User: The target is a bacterial DUF4143 domain-containing protein.

Target sequence: MVFSELIKMGYKPKYNLFYYKTRNNKEVDFILRENLKVKTLIQVAYQVDEAGVKEREMKALAEASEELKCNKLIVLTWDHEEEIMWQEKKIKFIPVWKWMLKL

Starting binder sequence: QSLKELADEVLDGMPPESREMVRRFLKYAEEAGASEAELKRFLRRLEELVESGQDDGPTIFRAMFIFALEWRQELERQ

Predicted structure:
């Protein structure tokens, strides 16, 4: 699990960032909360080029999006940048170096 | 030791594909307002990873993600 890997590397958890598991046991690496509202759902995936990887990440995001009523869905990657409409939800794949900016 | 000197030393120890990605990350972090002290702390963490042989792409990615995540959270507190 990405969250536990980050803790081993020295990440200090904050109040506004949480691991989430849907009722069907699909994992979303982080949800970002702001003022008690879920603002962003975040998957962290170094590479997504192998068959089925994008779909798995997107299925989890879409399911969590329905449960949490949040439509800002991103996948943070090493270098993959893409925007996909999947099940009528916009999902952005963004390299982490680009995401850290206030874009 | 200057930020540039530290960056050059750390990047020289990394695989070429990781060098390019880390260089982009440092450039954008600096342009976005990360302080020299913050960038040096990140580079020293990378140096530890390189010196211990933990410099594969996924490990460097996680280090970059931790820095980006913590830095964005600090900005939101202001």
């Amino acid at each position: 699990m990405v969250f536990s890997e980050l803790i081993k590397m020295g990440y200090k958890p904050k109040y506004n960032l949480f691991y989430y598991k849907t009722r069907n046991n699909k994992e979303v690496d982080f949800i970002l909360r702001e003022n008690l509202k879920v603002k962003t759902l975040i998957q962290v995936a170094y590479q997504v080029d192998e068959a089925g990887v994008k779909e798995r990440e997107m299925k989890a995001l879409a399911e969590a999006s329905e449960e949490l009523k949040c439509n800002k869905l991103i996948v943070l990657t090493w270098d993959h940048e893409e925007e996909i409409m999947w099940q009528e939800k916009k999902i952005k794949f963004i390299p982490v170096w680009k995401w850290m900016l206030k874009l | 030791q200057s930020l540039k000197e530290l960056a050059d030393e750390v990047l020289d120890g990394m695989p070429p594909e990781s060098r390019e990605m880390v260089r982009r990350f440092l450039k954008y972090a600096e342009e976005a307002g990360a302080s020299e002290a913050e960038l040096k702390r990140f580079l020293r963490r990378l140096e530890e990873l390189v010196e211990s042989g933990q410099d594969d792409g996924p490990t460097i990615f996680r280090a970059m993600f931790i820095f980006a995540l913590e830095w964005r959270q600090e900005l939101e507190r202001q």

Advisor: Every structure and effect on binding described here is computed rather than measured.

User: On binder helix 4, L69 touches target Y11 and L17, R72 hydrogen-bonds to the target backbone at W99 and L101, and Q73 bonds to target N16. Can L69K+R72D+Q73M out-bind the starting reference?

Advisor: No, it is predicted to fall far short. No reliable binding arrangement emerges, possibly because lysine brings a charge into a hydrophobic patch.

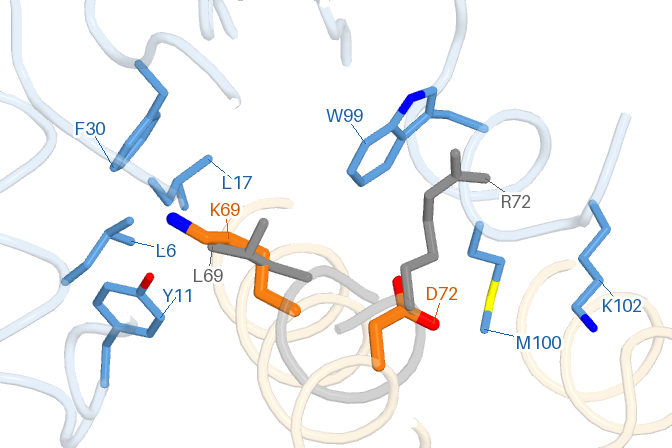
L69K and R72D overlaid on the reference pose near target Y11, L17 and W99, with old side chains gray, new ones orange and target residues blue. Here and below, any dashes link polar atoms that lie close in one sampled model; some don't hold up in repeat predictions, and the text doesn't count them.

User: In helix 4, P58 meets target Y46, F61 nestles among target V44, Y46, W78 and V96, and I66 touches target L6, M9 and Y11. Could P58I+F61V+I66M give a tighter hold?

Advisor: No, the modelled hold is looser. The binder sits differently, with I58 and V61 against target V44 and M66 grazing target L17. Valine may be too small for the pocket.

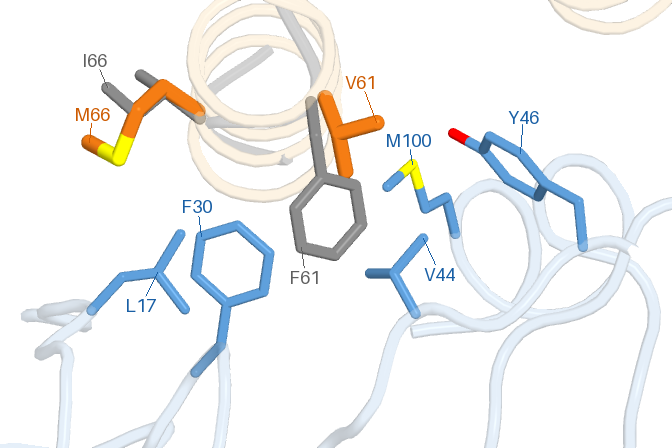
F61V and I66M near target L17, V44 and Y46, with the reference overlaid on the new pose.

User: Binder W71 rests on target M100, beside R72 and its backbone bonds. Would W71F+R72K be worth keeping?

Advisor: Not especially; predicted binding barely changes. F71 still meets target M100, and K72 bonds to the target backbone at W99 and K102, suggesting that similar chemistry does similar work.

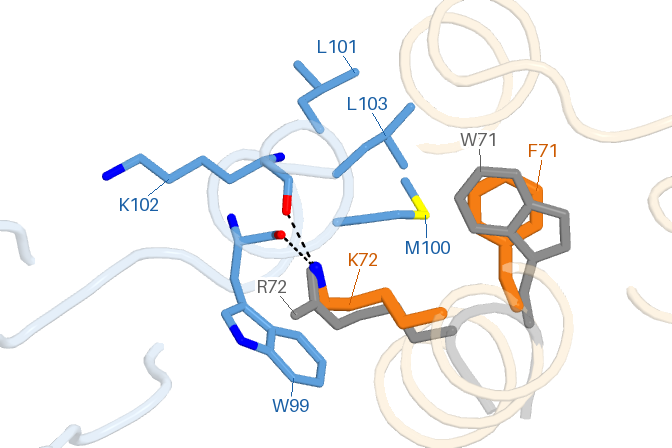
W71F and R72K beside target W99, M100 and K102.

User: Y28 in helix 2 touches target W97 and L101, A37 in helix 3 has no lasting contact, and F61 occupies the target's W78 pocket. Should I prioritize Y28I+A37R+F61L?

Advisor: Yes, predicted binding rises sharply, making this the reference. I28 and L61 keep nearly the same partners, R37 stays uninvolved, and binder R62 gains a salt bridge to target D29. Smaller hydrophobic side chains may seat the helices better, though no replacement can be credited alone.

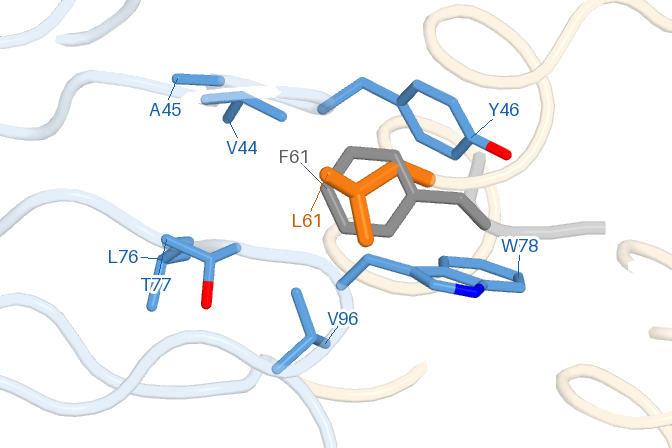
F61L among target V44, Y46, W78 and V96.

User: A29 in helix 2 grazes target M100, L61 fills the pocket, and A68 in helix 4 faces target W99 and M100. Is binding preserved, improved or reduced following A29I+L61M+A68L?

Advisor: Greatly reduced, in the prediction. M61 keeps the pocket contacts, but I29 has no stable partner and L68 touches only target M100. Enlarging the alanines may disrupt a close fit.

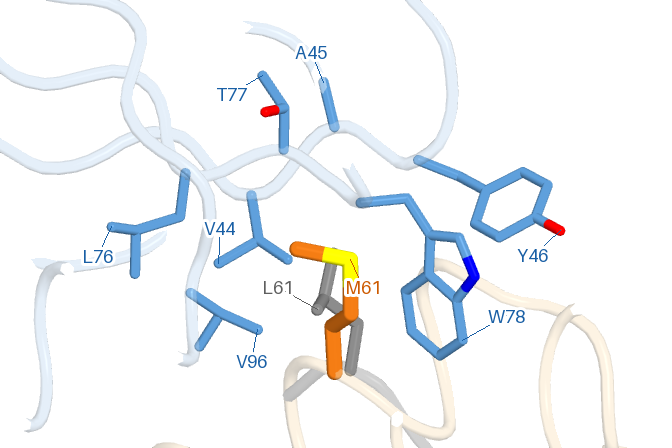
L61M among target V44, Y46 and W78.

User: Late in helix 4, Q73 touches target Y15, E74 pairs with target K14, and R77 lies near that same positive charge. Would the binder bind better or worse after Q73W+E74Y+R77Y?

Advisor: Neither; similar binding is expected. W73 spreads over target F3, P13 and Y15, Y74 reaches target M1 and V2, and Y77 meets target L6. The added packing may merely offset the lost salt bridge.

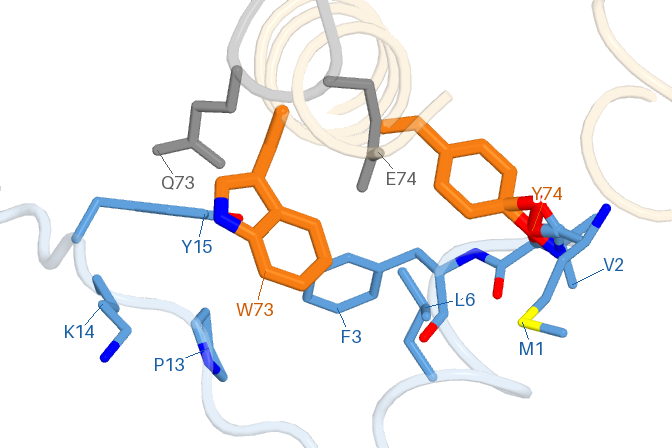
Q73W and E74Y near target M1, F3, K14 and Y15.

User: E17 in helix 2 brushes target Y46, A63 in helix 4 brushes target M9, and L61 sits in the pocket. Can E17I+L61Y+A63V out-bind the reference?

Advisor: No, it falls far short in the model, with no dependable placement. Tyrosine's bulk and hydroxyl may suit the pocket poorly.

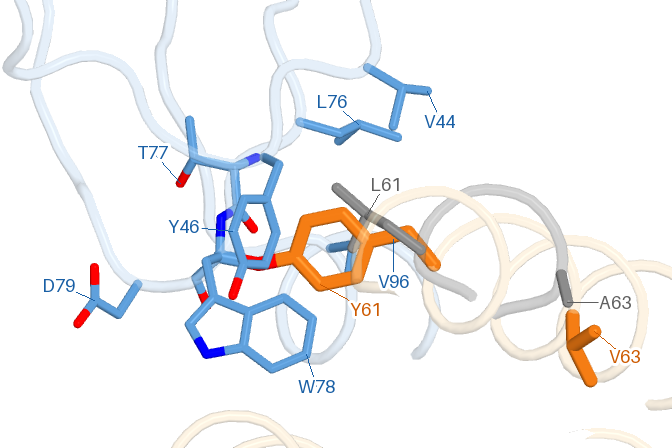
L61Y and A63V with target V44, Y46 and W78.

User: In helix 2, V22 grazes target W78 and I28 contacts target W97 and L101, while R72 in helix 4 bonds to target W99. Could V22Y+I28M+R72Y tighten the hold?

Advisor: No, a much looser hold is predicted. The complex is too uncertain for contacts to explain why, though the large rings could cause crowding.

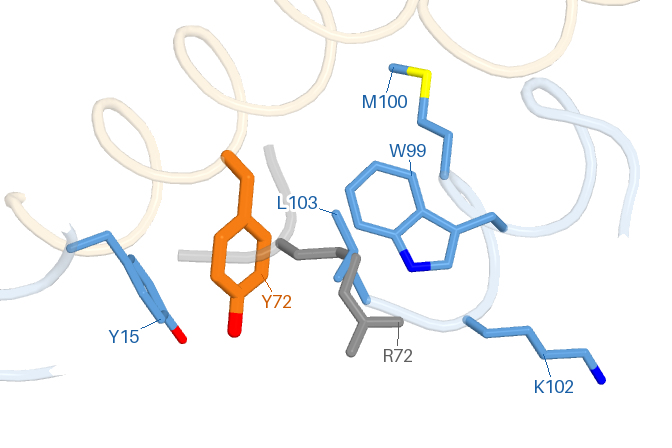
R72Y near target W99, M100 and K102.

User: Along helix 4, L61 fills the pocket, R62 pairs with target D29, and F67 covers target M100. Would L61F+R62E+F67A be worth adopting?

Advisor: No, computed binding declines steeply, and no convincing complex forms. Glutamate probably repels target D29, while alanine removes hydrophobic cover.

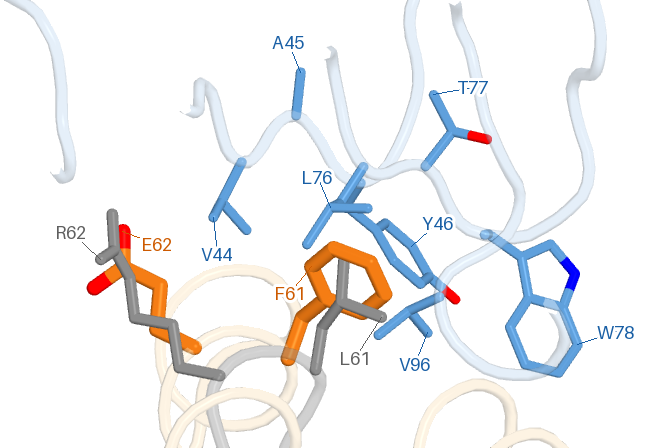
L61F and R62E with target V44, Y46 and W78.

User: F25 in helix 2 lies against target W97 and M100, and F65 in helix 4 against target L17, F30, I42, L76 and W99. Should I prioritize F25M+F65V?

Advisor: There is no particular reason to; predicted binding is about unchanged. M25 keeps its partners and adds target V96, while V65 meets target F30, V44, L76 and V96. These hydrophobic sites apparently tolerate nonaromatic side chains.

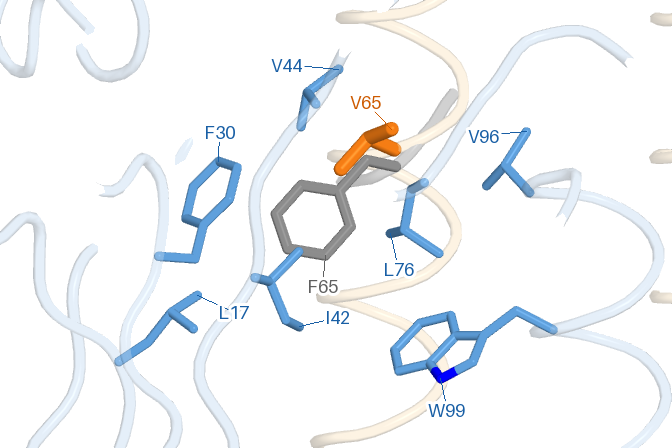
F65V among target L17, F30, L76 and V96.

User: M21 in helix 2 touches target W78 and D79, I28 spans target W97 and L101, and L69 meets target Y11, L17, L32 and W99. Does M21V+I28V+L69M preserve, improve or reduce binding?

Advisor: It greatly reduces predicted binding. V21 loses target D79, V28 loses target W97, and M69 loses target Y11. The valines may be too short to reach across from helix 2.

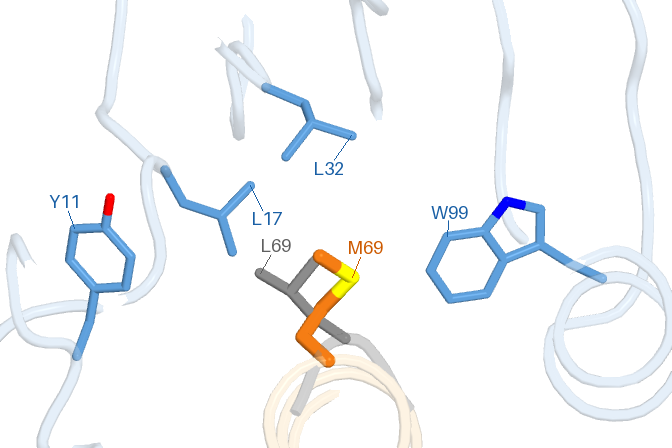
L69M near target Y11, L17, L32 and W99.

User: G57, early in helix 4, skims target Y46, while R72 bonds to target W99 and lies along target M100 and K102. Is binding better or worse after G57P+R72A?

Advisor: Better, by prediction, and this becomes the reference. P57 rests against target Y46 and A72 against target L103. Proline may steady the helix's start while offering the ring a nonpolar surface, and arginine's hydrogen bond appears dispensable.

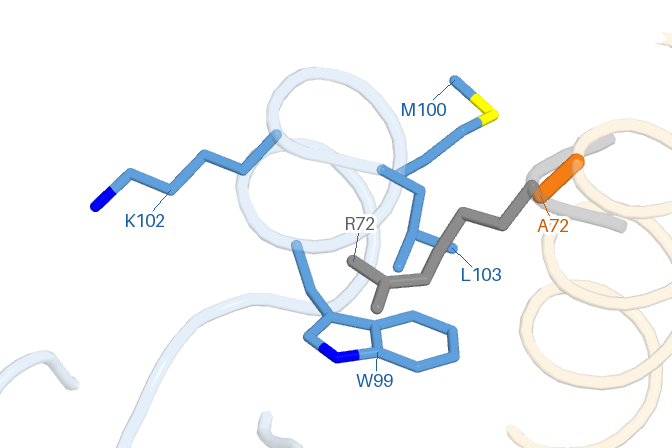
R72A near target W99, K102 and L103.

User: Binder F25 and I28 share target W97 and touch target M100 and L101 respectively, while R77 has no regular partner. Can F25I+I28L+R77G out-bind the reference?

Advisor: No, it is expected to fall well short. I25 keeps its partners, L28 loses target L101, and G77 remains unengaged. Altered branching may spoil the packing, or glycine may weaken helix 4.

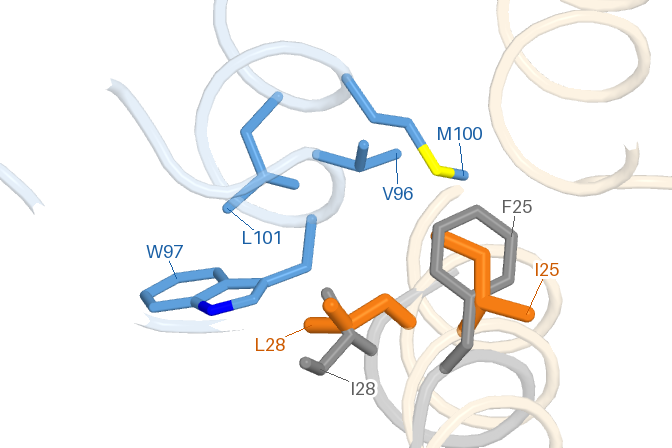
F25I and I28L beside target W97, M100 and L101.

User: Binder F25 covers target W97 and M100, R62 pairs with target D29, and E70 in helix 4 touches target Y11. Could F25D+R62W+E70Y strengthen the hold?

Advisor: No, the computed hold is far looser, without a trustworthy pose. Likely costs are placing aspartate against hydrophobic residues and removing the positive partner of target D29.

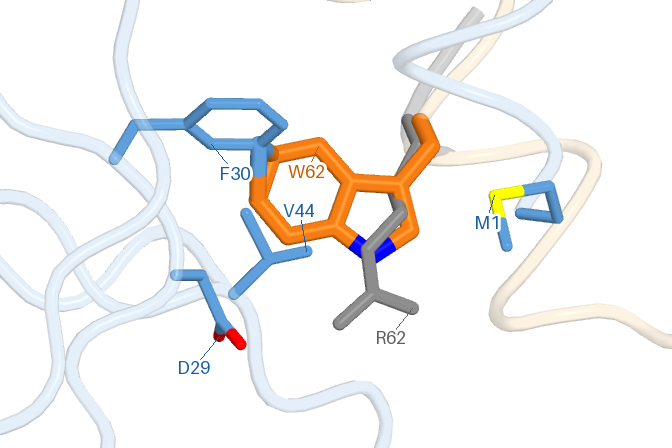
R62W near target D29, F30 and V44.

User: Binder I28 contacts target W97 and L101, loop residue Q54 has no persistent contact, and R62 meets target D29 and V44. Would I28Y+Q54R+R62K be worth keeping?

Advisor: No, predicted binding declines. R54 gains a salt bridge to target E5, but Y28 loses target L101 and K62 loses target D29. Those losses seem to outweigh the gain.

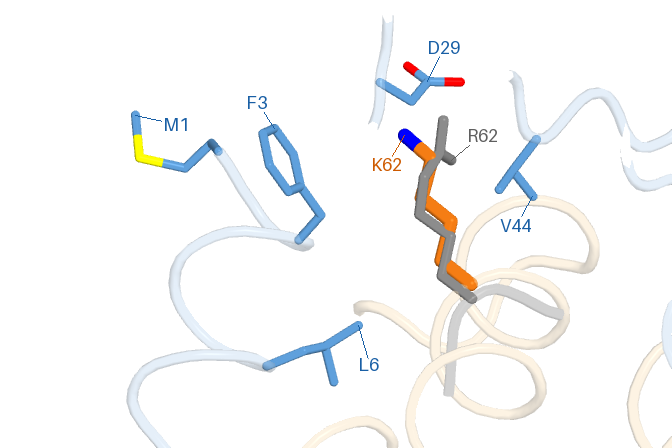
R62K near target D29 and V44.

User: Along helix 4, P57, W71 and Q73 touch target Y46, M100 and Y15 respectively. Should I prioritize P57Y+W71F+Q73F?

Advisor: No, modelled binding falls heavily and the binder's placement is uncertain. W71F was tolerated alongside R72K, so suspicion falls more on the new rings at 57 and 73.

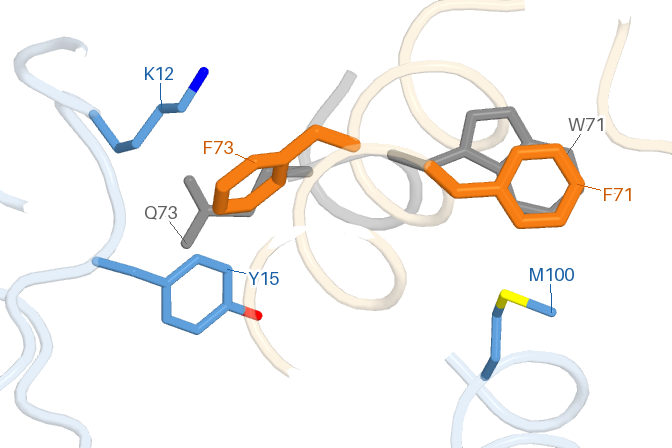
W71F and Q73F near target Y15 and M100.

User: On the same helix, I66, A72 and Q73 touch target L6, L103 and Y15 respectively. Is binding preserved, improved or reduced with I66L+A72E+Q73E?

Advisor: Preserved, according to the prediction. E72 forms salt bridges with target K14 and K102, E73 bonds to the target backbone at K14 and Y15, and L66 just brushes target L17. The cost of stripping water from the charges may cancel the new bonds.

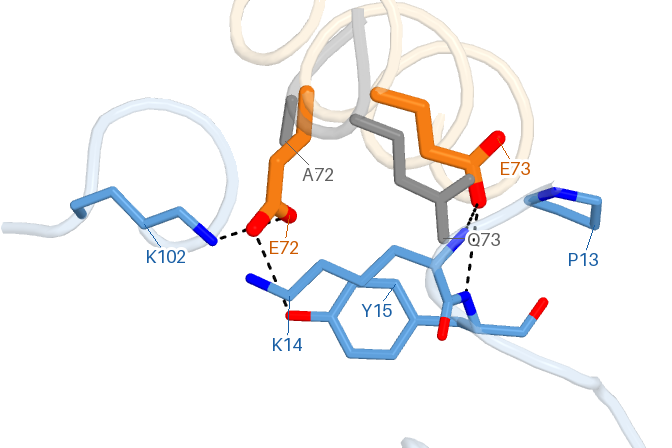
A72E and Q73E near target K14, Y15 and K102, with the reference overlaid on the new pose.

User: E38 in helix 3 lacks a stable target partner, L69 touches target Y15, L17 and L32, and Q73 touches target Y15. Would binding be better or worse after E38I+L69V+Q73N?

Advisor: Better in the model, so this becomes the reference. I38 stays uninvolved, V69 meets target L17 and W99, and N73 hydrogen-bonds to the target backbone at K14 and Y15. The shorter side chains may together let helix 4 settle more snugly.

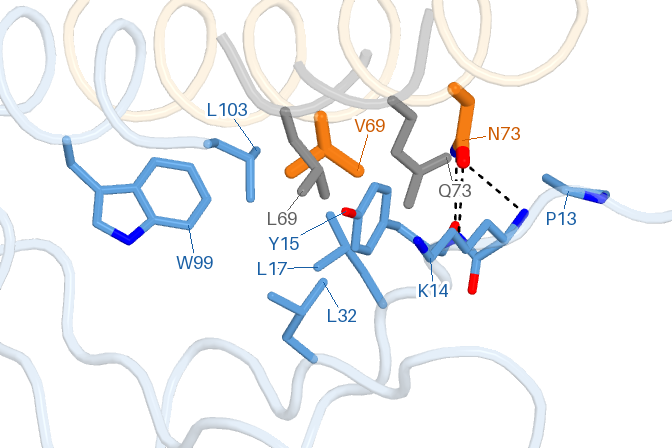
L69V and Q73N near target K14, Y15, L17 and W99.

User: R24 in helix 2 touches target W78, R62 meets target D29 and F30, and I66 now has no consistent contact. Can R24E+R62K+I66V out-bind the reference?

Advisor: No, the prediction is a tie. E24 loses contact, V66 reaches target F30, and K62 keeps the salt bridge to target D29. Lysine seems adequate when that pairing survives.

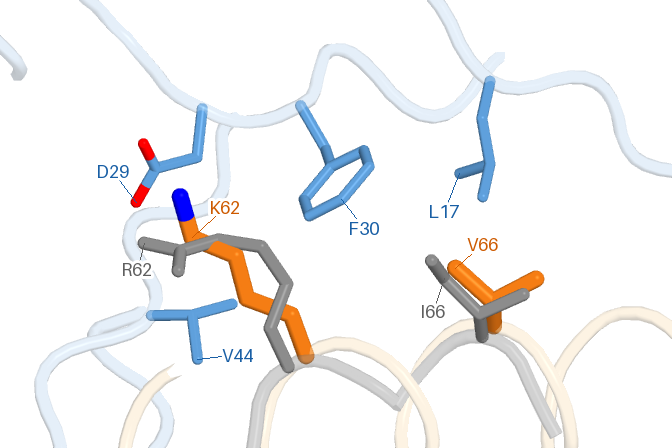
R62K and I66V near target D29, F30 and V44.

User: Which design comes out best overall?

Advisor: The one combining Y28I+A37R+F61L, G57P+R72A and E38I+L69V+Q73N, which is predicted to bind far better than the start.

Its sequence: QSLKELADEVLDGMPPESREMVRRFLKIAEEAGASERILKRFLRRLEELVESGQDDPPTILRAMFIFAVEWANELERQ

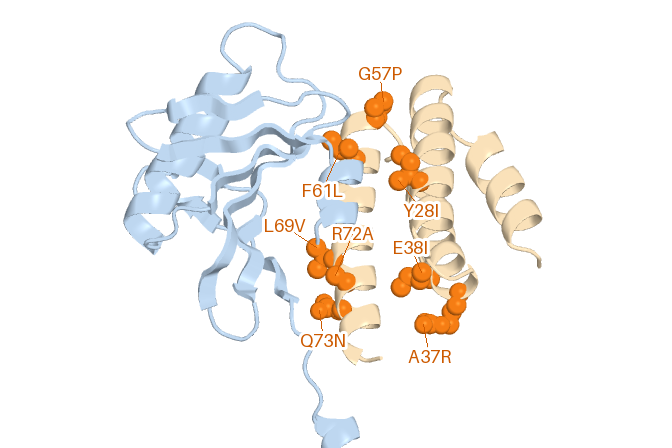
The whole final complex, with the target pale blue, the binder pale orange and side chains that differ from the start as orange spheres.

User: What does this target want from a binder?

Advisor: The predictions favor a closely fitted hydrophobic face on helices 2 and 4, although replacements always come in groups, so individual preferences are inferences. At its center, binder L61 fills the pocket formed by target V44, Y46, W78 and V96, and a hydrophobic residue at 65 covers target F30 and L76. Binder I28, with phenylalanine or methionine at 25, covers target W97, M100 and L101. Compact P57, A68, V69 and A72 complete the binder's face.

The favored polar contacts are a positive residue at 62 that reaches target D29, and binder N73 bonding to the target backbone at K14 and Y15. The predictions argue against charges at binder positions 25 and 69, glutamate or tryptophan at 62, valine or tyrosine at 61, extra bulk at 57 or 68, and side chains at 28 that cannot span target W97 and L101.